Biochemist: The target is a VOC domain-containing protein from a Dehalococcoidia bacterium.

Target sequence: MSEASMRGPVLILITEDITRAIEYYRDTLGFELANAKPEDDPTWCLLKRDDVRIMFLGQHEHGDEEDGHNHDDEGQDHQHAPGVNSLYFYPDNVDALWDQLKDKIEVEVPLQDMDYGMREFTIRDPNGYALNFGTPNGG

Starting binder sequence: GKKEMELELHIKFKSKDENGEKWKAVNYEVRFENDDDEDPDKIKTYVRELKEGGYLLSELSEKERKIAEEKLEASIKNYKEAFKLYLKLQ

Structure prediction before any mutation:
């Protein structure tokens, strides 16, 4: 039991469907569900894997609030484009992780050696987040 | 007390020149803080460019830098709103 420690921040993400996020992160990405409230129809959850902690908050896109600030930017899908809403994770064995996941996920960039010195792949989760998994390839 | 969220953003895009098309990335450490329980909309934002796993902005062309900065701004906006929502639910 840790007696005097400080925890790092929890990554906070929004989803339109908490149950789907729980199922995907737990059953496909191997996270552990640490908490979800209310238990029957959660409005938030906490998922953990190793040192990664993610809290999903439920939010309908435009449920009870309609304002003029919408998503009609001429940059068509820039909030969902590659490199937006993009997160980076460092598995200890990216090749093994790729082999476990490649047939179960939406692959955005298949595993390869990137010119910037990472062996990396990218997936798109059901919420539209890009998740990058990589390790230095010796530079 | 003080609440925070910290993440690493991997701003990735395709770039094309006379030698072909390739992926480029710029990485950032971003941290949001709120230490005023009375004002959850007051968010301090800290952004630091990371060298490993990508390029520095200074190593990109002007066009590429603009793309990376626009994506970074959009990403920061999205995650800041997530953090604000978290603060309001506390």
């Amino acid at each position: 039991m840790s007696e005097a420690s400080m925890r790092g921040p929890v990554l906070i993400l929004i989803t339109e469907d908490i149950t789907r996020a729980i199922e995907y992160y737990r059953d496909t990405l191997g996270f552990e569900l640490a908490n979800a409230k209310p238990e029957d129809d959660p409005t938030w959850c906490l998922l953990k894997r190793d040192d990664v902690r993610i809290m999903f908050l439920g939010q309908h896109e435009h449920g009870d609030e309609e304002d003029g600030h919408n998503h009609d930017d001429e940059g068509q899908d820039h909030q969902h484009a590659p490199g937006v809403n993009s997160l980076y994770f460092y598995p200890d064995n990216v090749d093994a992780l790729w082999d476990q996941l490649k047939d179960k996920i939406e692959v955005e960039v298949p595993l390869q050696d990137m010119d910037y010195g990472m062996r990396e792949f990218t997936i798109r989760d059901p919420n539209g987040y890009a998740l990058n998994f990589g390790t230095p390839n010796g530079g | 007390g003080k609440k925070e969220m910290e993440l690493e953003l991997h701003i990735k895009f395709k770039s094309k020149d006379e030698n072909g098309e390739k992926w480029k990335a710029v990485n950032y450490e971003v941290r949001f803080e709120n230490d005023d329980d009375e004002d959850p909309d007051k968010i301090k934002t800290y952004v630091r460019e990371l060298k490993e796993g990508g390029y520095l902005l200074s190593e990109l062309s002007e066009k590429e830098r603009k793309i990376a900065e626009e994506k970074l701004e959009a990403s920061i906006k999205n995650y800041k709103e997530a953090f604000k929502l978290y603060l309001k639910l506390q």

Structural biologist: All structures and binding outcomes here are computational estimates, and none has been measured.

Biochemist: What does A to L at position 74 do? That alanine sits in the binder's helix, against target V84.

Structural biologist: Predicted binding is about the same, so the parent sequence stays. Leucine meets the same valine, and its extra bulk finds no new partner.

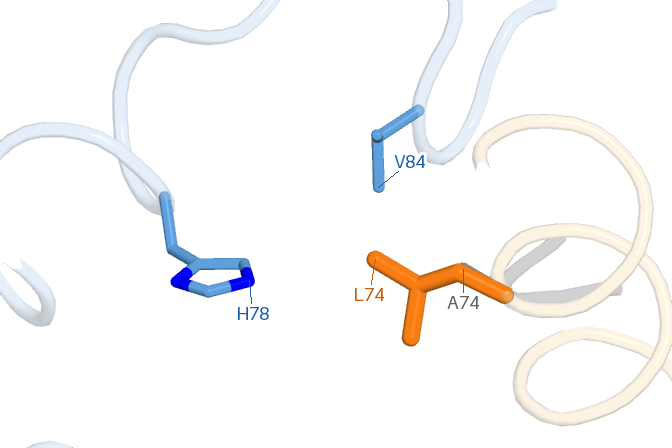
A to L at position 74 near target H78 and V84, with the old side chain gray, the new one orange and target residues blue. Each close-up shows one of several predicted models, with close polar atoms joined by dashes; only those that persist from model to model count as bonds in the text.

Biochemist: And L to Q at position 9, in the binder's first strand, where leucine grazes target S86 and L87?

Structural biologist: The variant is predicted to bind about as tightly, and is set aside. Glutamine hydrogen-bonds to the S86 backbone, but losses elsewhere, including the salt bridge from binder K22 to target D115, may offset that.

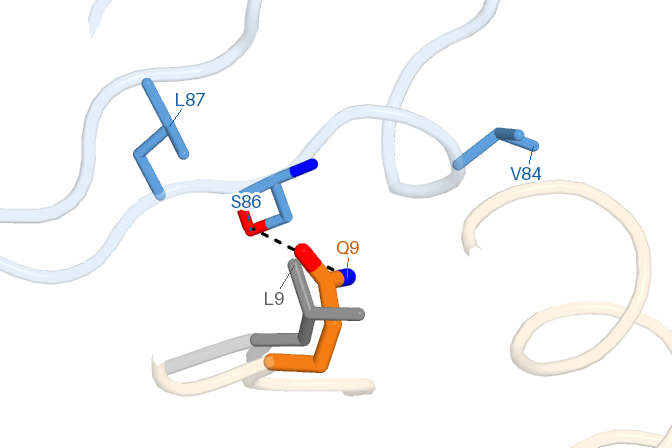
L to Q at position 9, with target V84, S86 and L87.

Biochemist: N78 in the binder's helix hydrogen-bonds to target N85. What about N to T at position 78?

Structural biologist: The prediction hardly moves, and asparagine stays. Threonine keeps a hydrogen bond to N85 and rests against it, apparently doing much the same job.

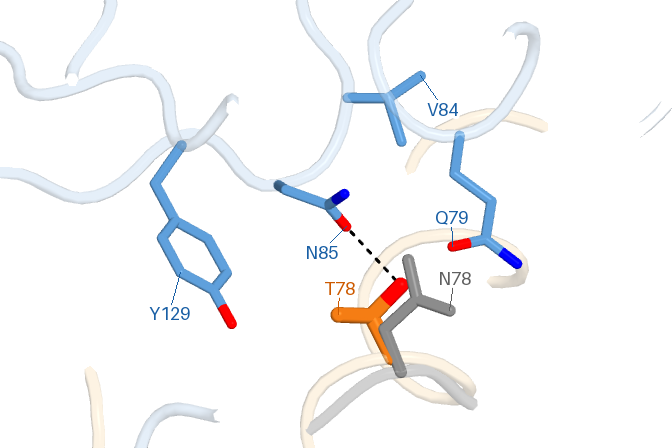
N to T at position 78, with target V84, N85 and Y129.

Biochemist: One turn along, A82 lies against target I12 and I14. How does A to L at position 82 fare?

Structural biologist: It is predicted to bind much more weakly, so we keep alanine. No reliable complex emerges. The helix probably sits too close to those isoleucines to admit leucine, however hydrophobic it is.

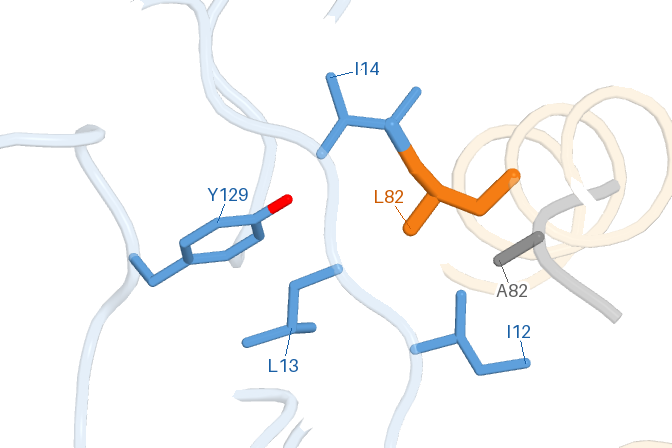
A to L at position 82, with target I12, L13, I14 and Y129.

Biochemist: Then Y to E at position 86, where the helix's tyrosine covers target I12 and M55?

Structural biologist: Far weaker binding is predicted, and the substitution is dropped. The binder cannot be placed with confidence. Glutamate removes the ring and brings a charge to a greasy patch, which is likely costly.

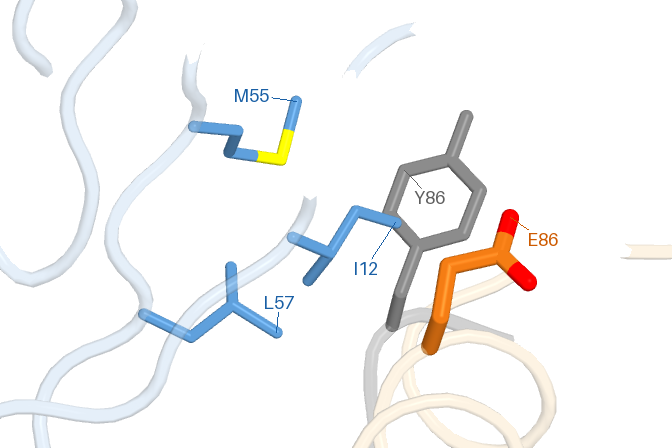
Y to E at position 86, with target I12, M55 and L57.

Biochemist: Binder F83, also in the helix, only brushes target I12. What comes of F to L at position 83?

Structural biologist: Predicted binding holds level, and phenylalanine remains. Leucine is just as marginal a contact, while binder L89 loses touch with target L57. The ring itself seems dispensable.

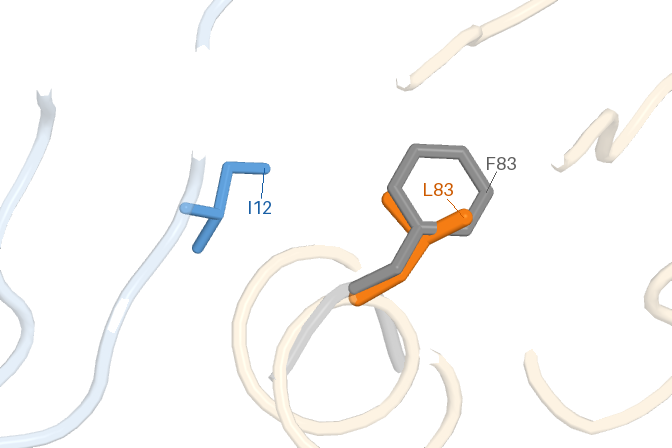
F to L at position 83, with target I12.

Biochemist: Back at the tyrosine over target I12 and M55, what about Y to F at position 86?

Structural biologist: This one is predicted to bind much like the parent sequence, which stands. Phenylalanine covers both residues, suggesting that the patch needs the nonpolar ring and has little use for the hydroxyl.

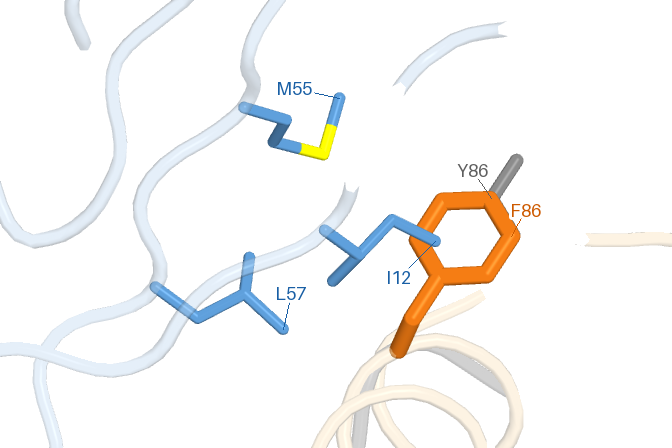
Y to F at position 86, with target I12, M55 and L57.

Biochemist: K12, in the binder's first strand, forms a salt bridge with target E120 and hydrogen bonds with T122 and N132. What follows from K to N at position 12?

Structural biologist: The variant is predicted to bind far more weakly and is discarded. Its placement is uncertain, but asparagine is plausibly too short to span the surface that lysine reaches.

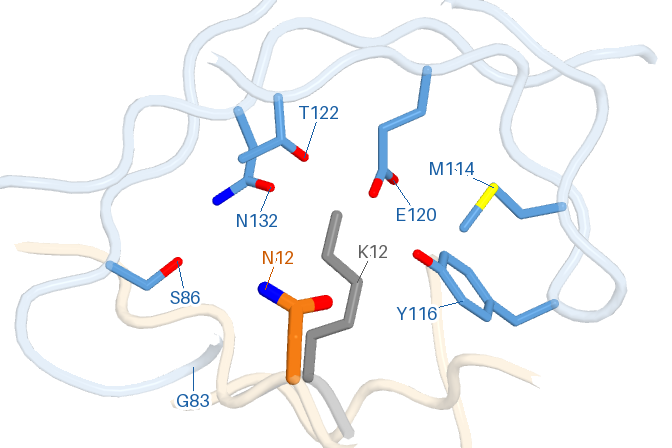
K to N at position 12, laid onto the parent's pose, with target E120, T122 and N132.

Biochemist: How about N to H at position 78, replacing the asparagine bonded to target N85?

Structural biologist: It is predicted to bind more tightly and becomes the parent sequence. Histidine leans on N85 and hydrogen-bonds to target Y129. A flat ring with polar nitrogens can both pack and bond, which likely suits this partly polar spot.

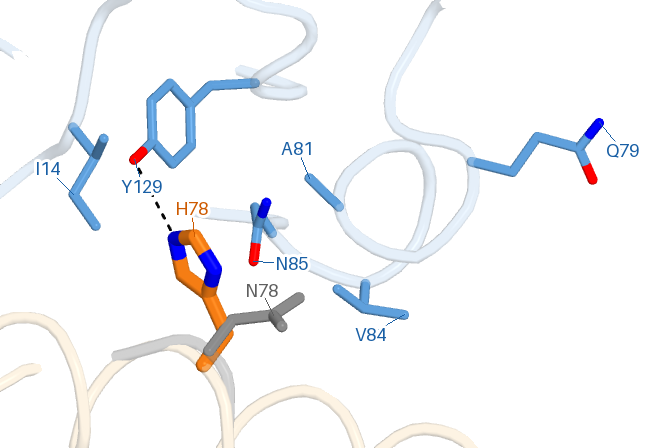
N to H at position 78, with target I14, N85 and Y129.

Biochemist: In this parent sequence, the helix's K71 makes only glancing contact with target G83. What does K to Q at position 71 give?

Structural biologist: Tighter predicted binding, so glutamine is carried forward. It lightly touches target P82, G83 and N85, and a backbone hydrogen bond appears between binder E8 and target Y88. A neutral amide may sit more comfortably by this loop, though such faint contacts leave the reason unclear.

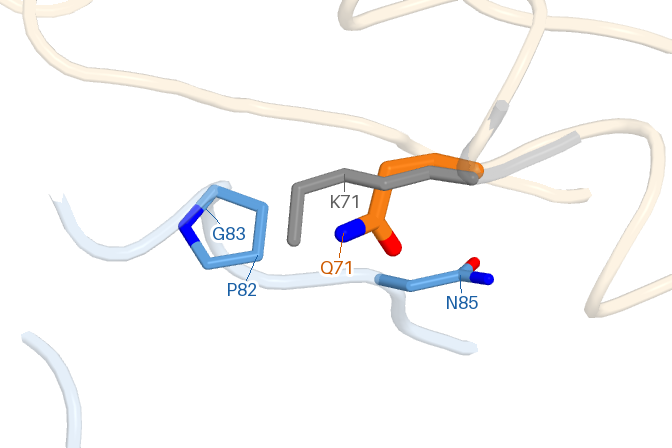
K to Q at position 71, with target P82, G83 and N85.

Biochemist: Binder H10, in the first strand, has backbone bonds with target S86, nestles among Y88, Y116 and N132, and hydrogen-bonds to E120. What about H to E at position 10?

Structural biologist: It is predicted to bind much more weakly, so histidine stays. There is no trustworthy model of the complex. Presumably losing the ring hurts, and a carboxylate beside E120 adds repulsion.

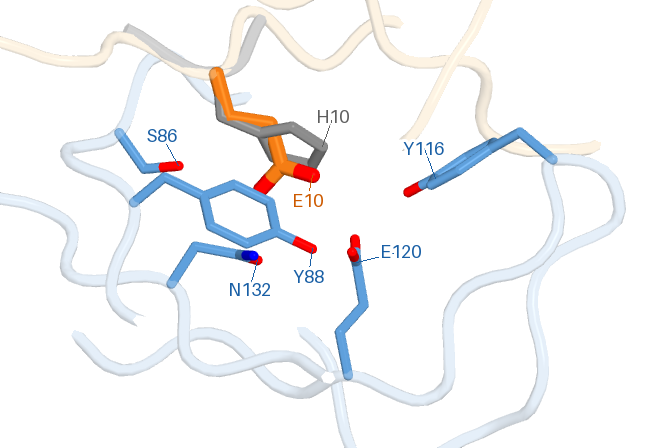
H to E at position 10, laid onto the parent's pose, with target Y88, Y116, E120 and N132.

Biochemist: The helix's Y79 sits against target L13, L87 and Y129. What happens with Y to F at position 79?

Structural biologist: The variant is predicted to bind more tightly, making it the new parent sequence. Phenylalanine keeps those neighbours and adds N85. Binder K12 and Q71 now bond to the target's G83 backbone and binder W23 meets P82, although the E8 backbone bond goes. Shedding the hydroxyl may let the ring settle better in a largely nonpolar pocket.

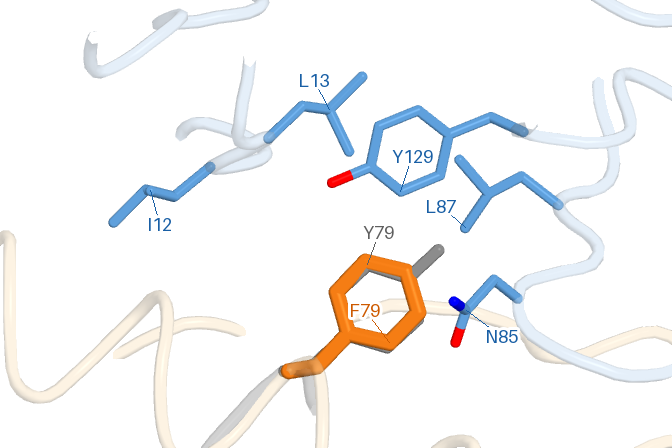
Y to F at position 79, with target L13, N85, L87 and Y129.

Biochemist: Binder H78 now contacts target I14, N85 and Y129, hydrogen-bonding to that tyrosine. And H to L at position 78?

Structural biologist: Predicted binding falls sharply, and we retain histidine. Leucine keeps only N85, and binder A74 leaves target V84, though binder L85 picks up I14. Asparagine, threonine and histidine each make a hydrogen bond here, so leucine's inability to do so is a likely cause.

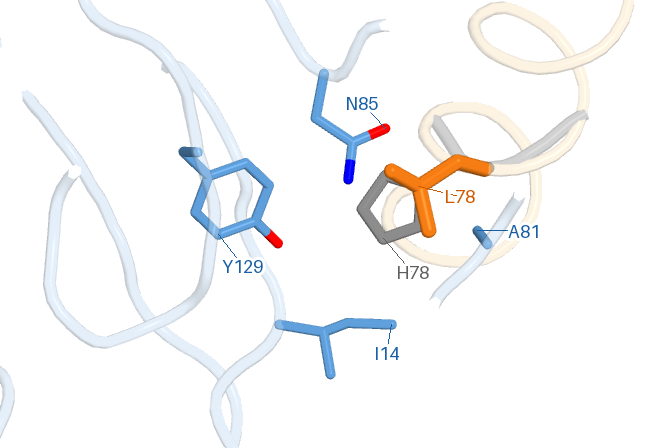
H to L at position 78, with target I14, N85 and Y129.

Biochemist: What about H to A at position 10? In its pocket, the histidine currently hydrogen-bonds to both target Y116 and E120.

Structural biologist: That is predicted to bind more weakly and is not kept. Alanine preserves the backbone bonds with S86 and the contact with Y88, but loses Y116, E120 and N132. New contacts elsewhere, such as binder Y55 with target D115, apparently cannot compensate. The drop is smaller than with glutamate, consistent with an added penalty for negative charge.

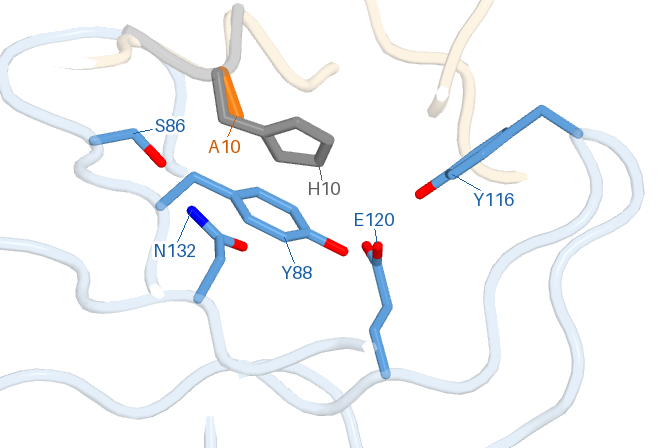
H to A at position 10, with target S86, Y88, Y116, E120 and N132.

Biochemist: Near the helix's end, L89 rests on target L57. How does L to W at position 89 do?

Structural biologist: Binding is predicted to be similar, so leucine remains. Tryptophan reaches target W44 and M55 as well as L57, but more contact at this edge brings no evident benefit.

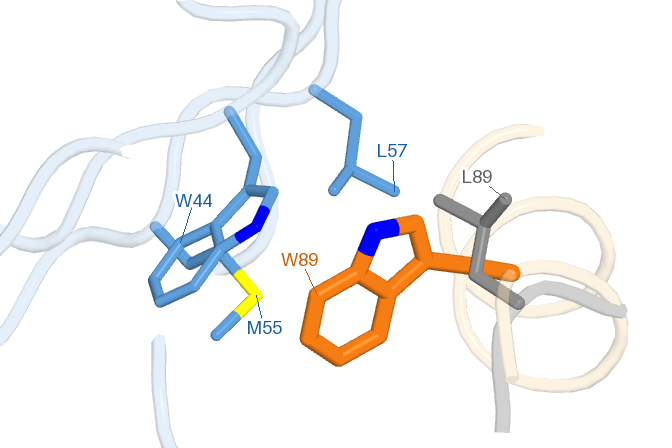
L to W at position 89, with target W44, M55 and L57.

Biochemist: Besides its bonds to target E120, T122 and N132, binder K12 now touches P82 and pairs backbones with G83. What about K to F at position 12?

Structural biologist: The variant is predicted to bind about equally well, and lysine stays. Phenylalanine keeps the backbone bond and spreads over target P82, G83, S86, E108, T122 and A130, while binder L7, E8 and Y55 gain contacts. So the salt bridge looks replaceable. Broad packing may make up for it, which the short asparagine presumably cannot offer.

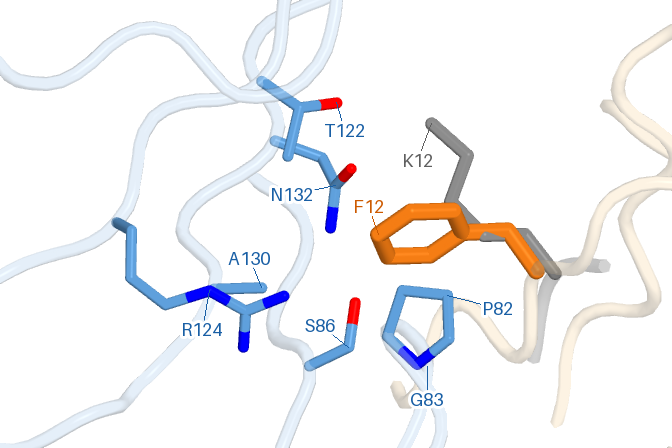
K to F at position 12, with target P82, G83, S86, T122 and A130.

Biochemist: And L to V at position 89, shortening the side chain that meets target L57?

Structural biologist: Again there is little predicted difference, and the parent sequence is unchanged. Valine scarcely reaches L57. With both larger and smaller residues tolerated, this position seems to contribute little.

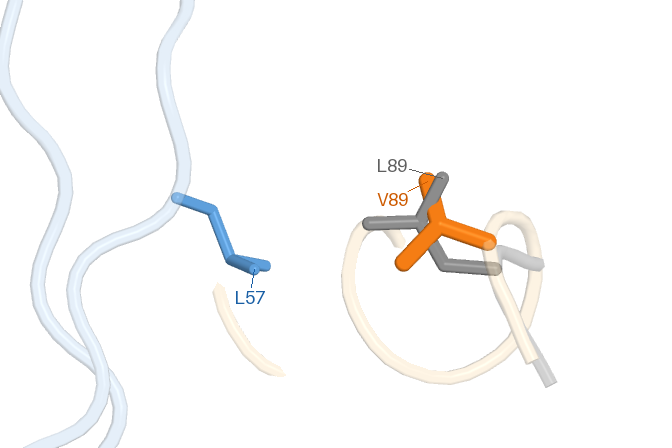
L to V at position 89, with target L57.

Biochemist: Binder F83 has no persistent target contact at this point. What does F to K at position 83 do?

Structural biologist: It is predicted to bind more weakly, so phenylalanine is kept. Lysine has no lasting partner either. Binder M5 loses target L11 and binder K22 lies closer against D115, but the contacts don't really explain the result. Since leucine is tolerated, a nonpolar residue here may support the binder's own fold.

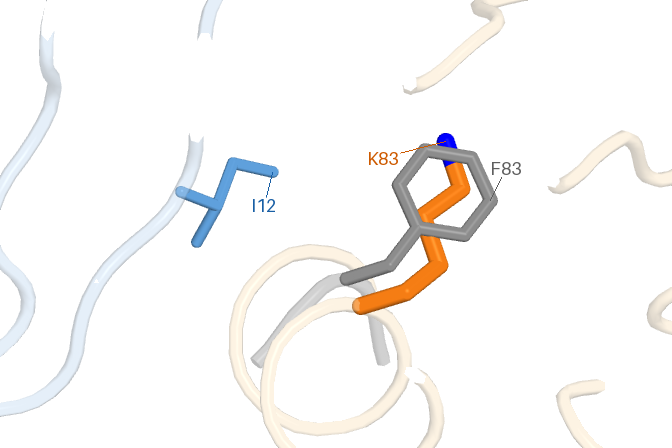
F to K at position 83, with target I12.

Biochemist: K22, in the binder's second strand, forms a salt bridge with target D115. What about K to Q at position 22?

Structural biologist: Predicted binding is essentially unchanged, and the substitution is not adopted. Glutamine only skims D115. The bridge may be worth little because water competes for both charges.

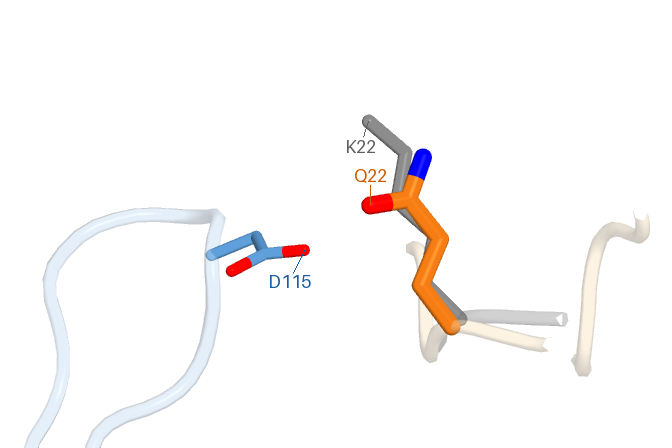
K to Q at position 22, with target D115.

Biochemist: Which design comes out best overall?

Structural biologist: The one combining N to H at position 78, K to Q at 71 and Y to F at 79. It is predicted to bind far more tightly than the starting binder, with a confidently modelled interface.

Final binder sequence: GKKEMELELHIKFKSKDENGEKWKAVNYEVRFENDDDEDPDKIKTYVRELKEGGYLLSELSEKERKIAEEQLEASIKHFKEAFKLYLKLQ

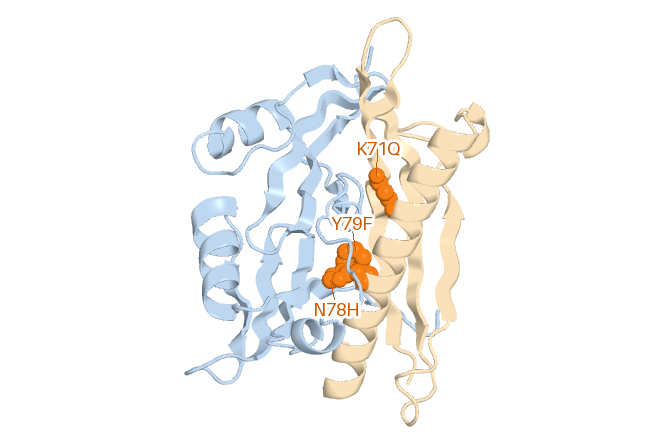
The final complex, with the target pale blue, the binder pale orange and the side chains that differ from the start as orange spheres.

Biochemist: So what does this target want from a binder?

Structural biologist: The predictions favor a strand and a helix working together. The strand bonds to the target backbone at S86 and G83. It does best with histidine at binder position 10, among target Y88, Y116 and E120, and needs a long or large side chain at 12, either lysine or phenylalanine.

Along the helix, they favor glutamine at 71 beside the target's G83 loop, and a hydrogen-bonding residue at 78, preferably histidine reaching target Y129. Phenylalanine at 79 suits target L13 and L87, a small alanine at 82 fits against I12 and I14, and an aromatic ring at 86 covers I12 and M55. Binder positions 9, 22, 74 and 89 tolerate the substitutions tried.

They disfavor negative charge at binder positions 10 and 86, short replacements at 10 and 12, leucine at 78 or 82, and lysine at 83, even though that position hardly meets the target.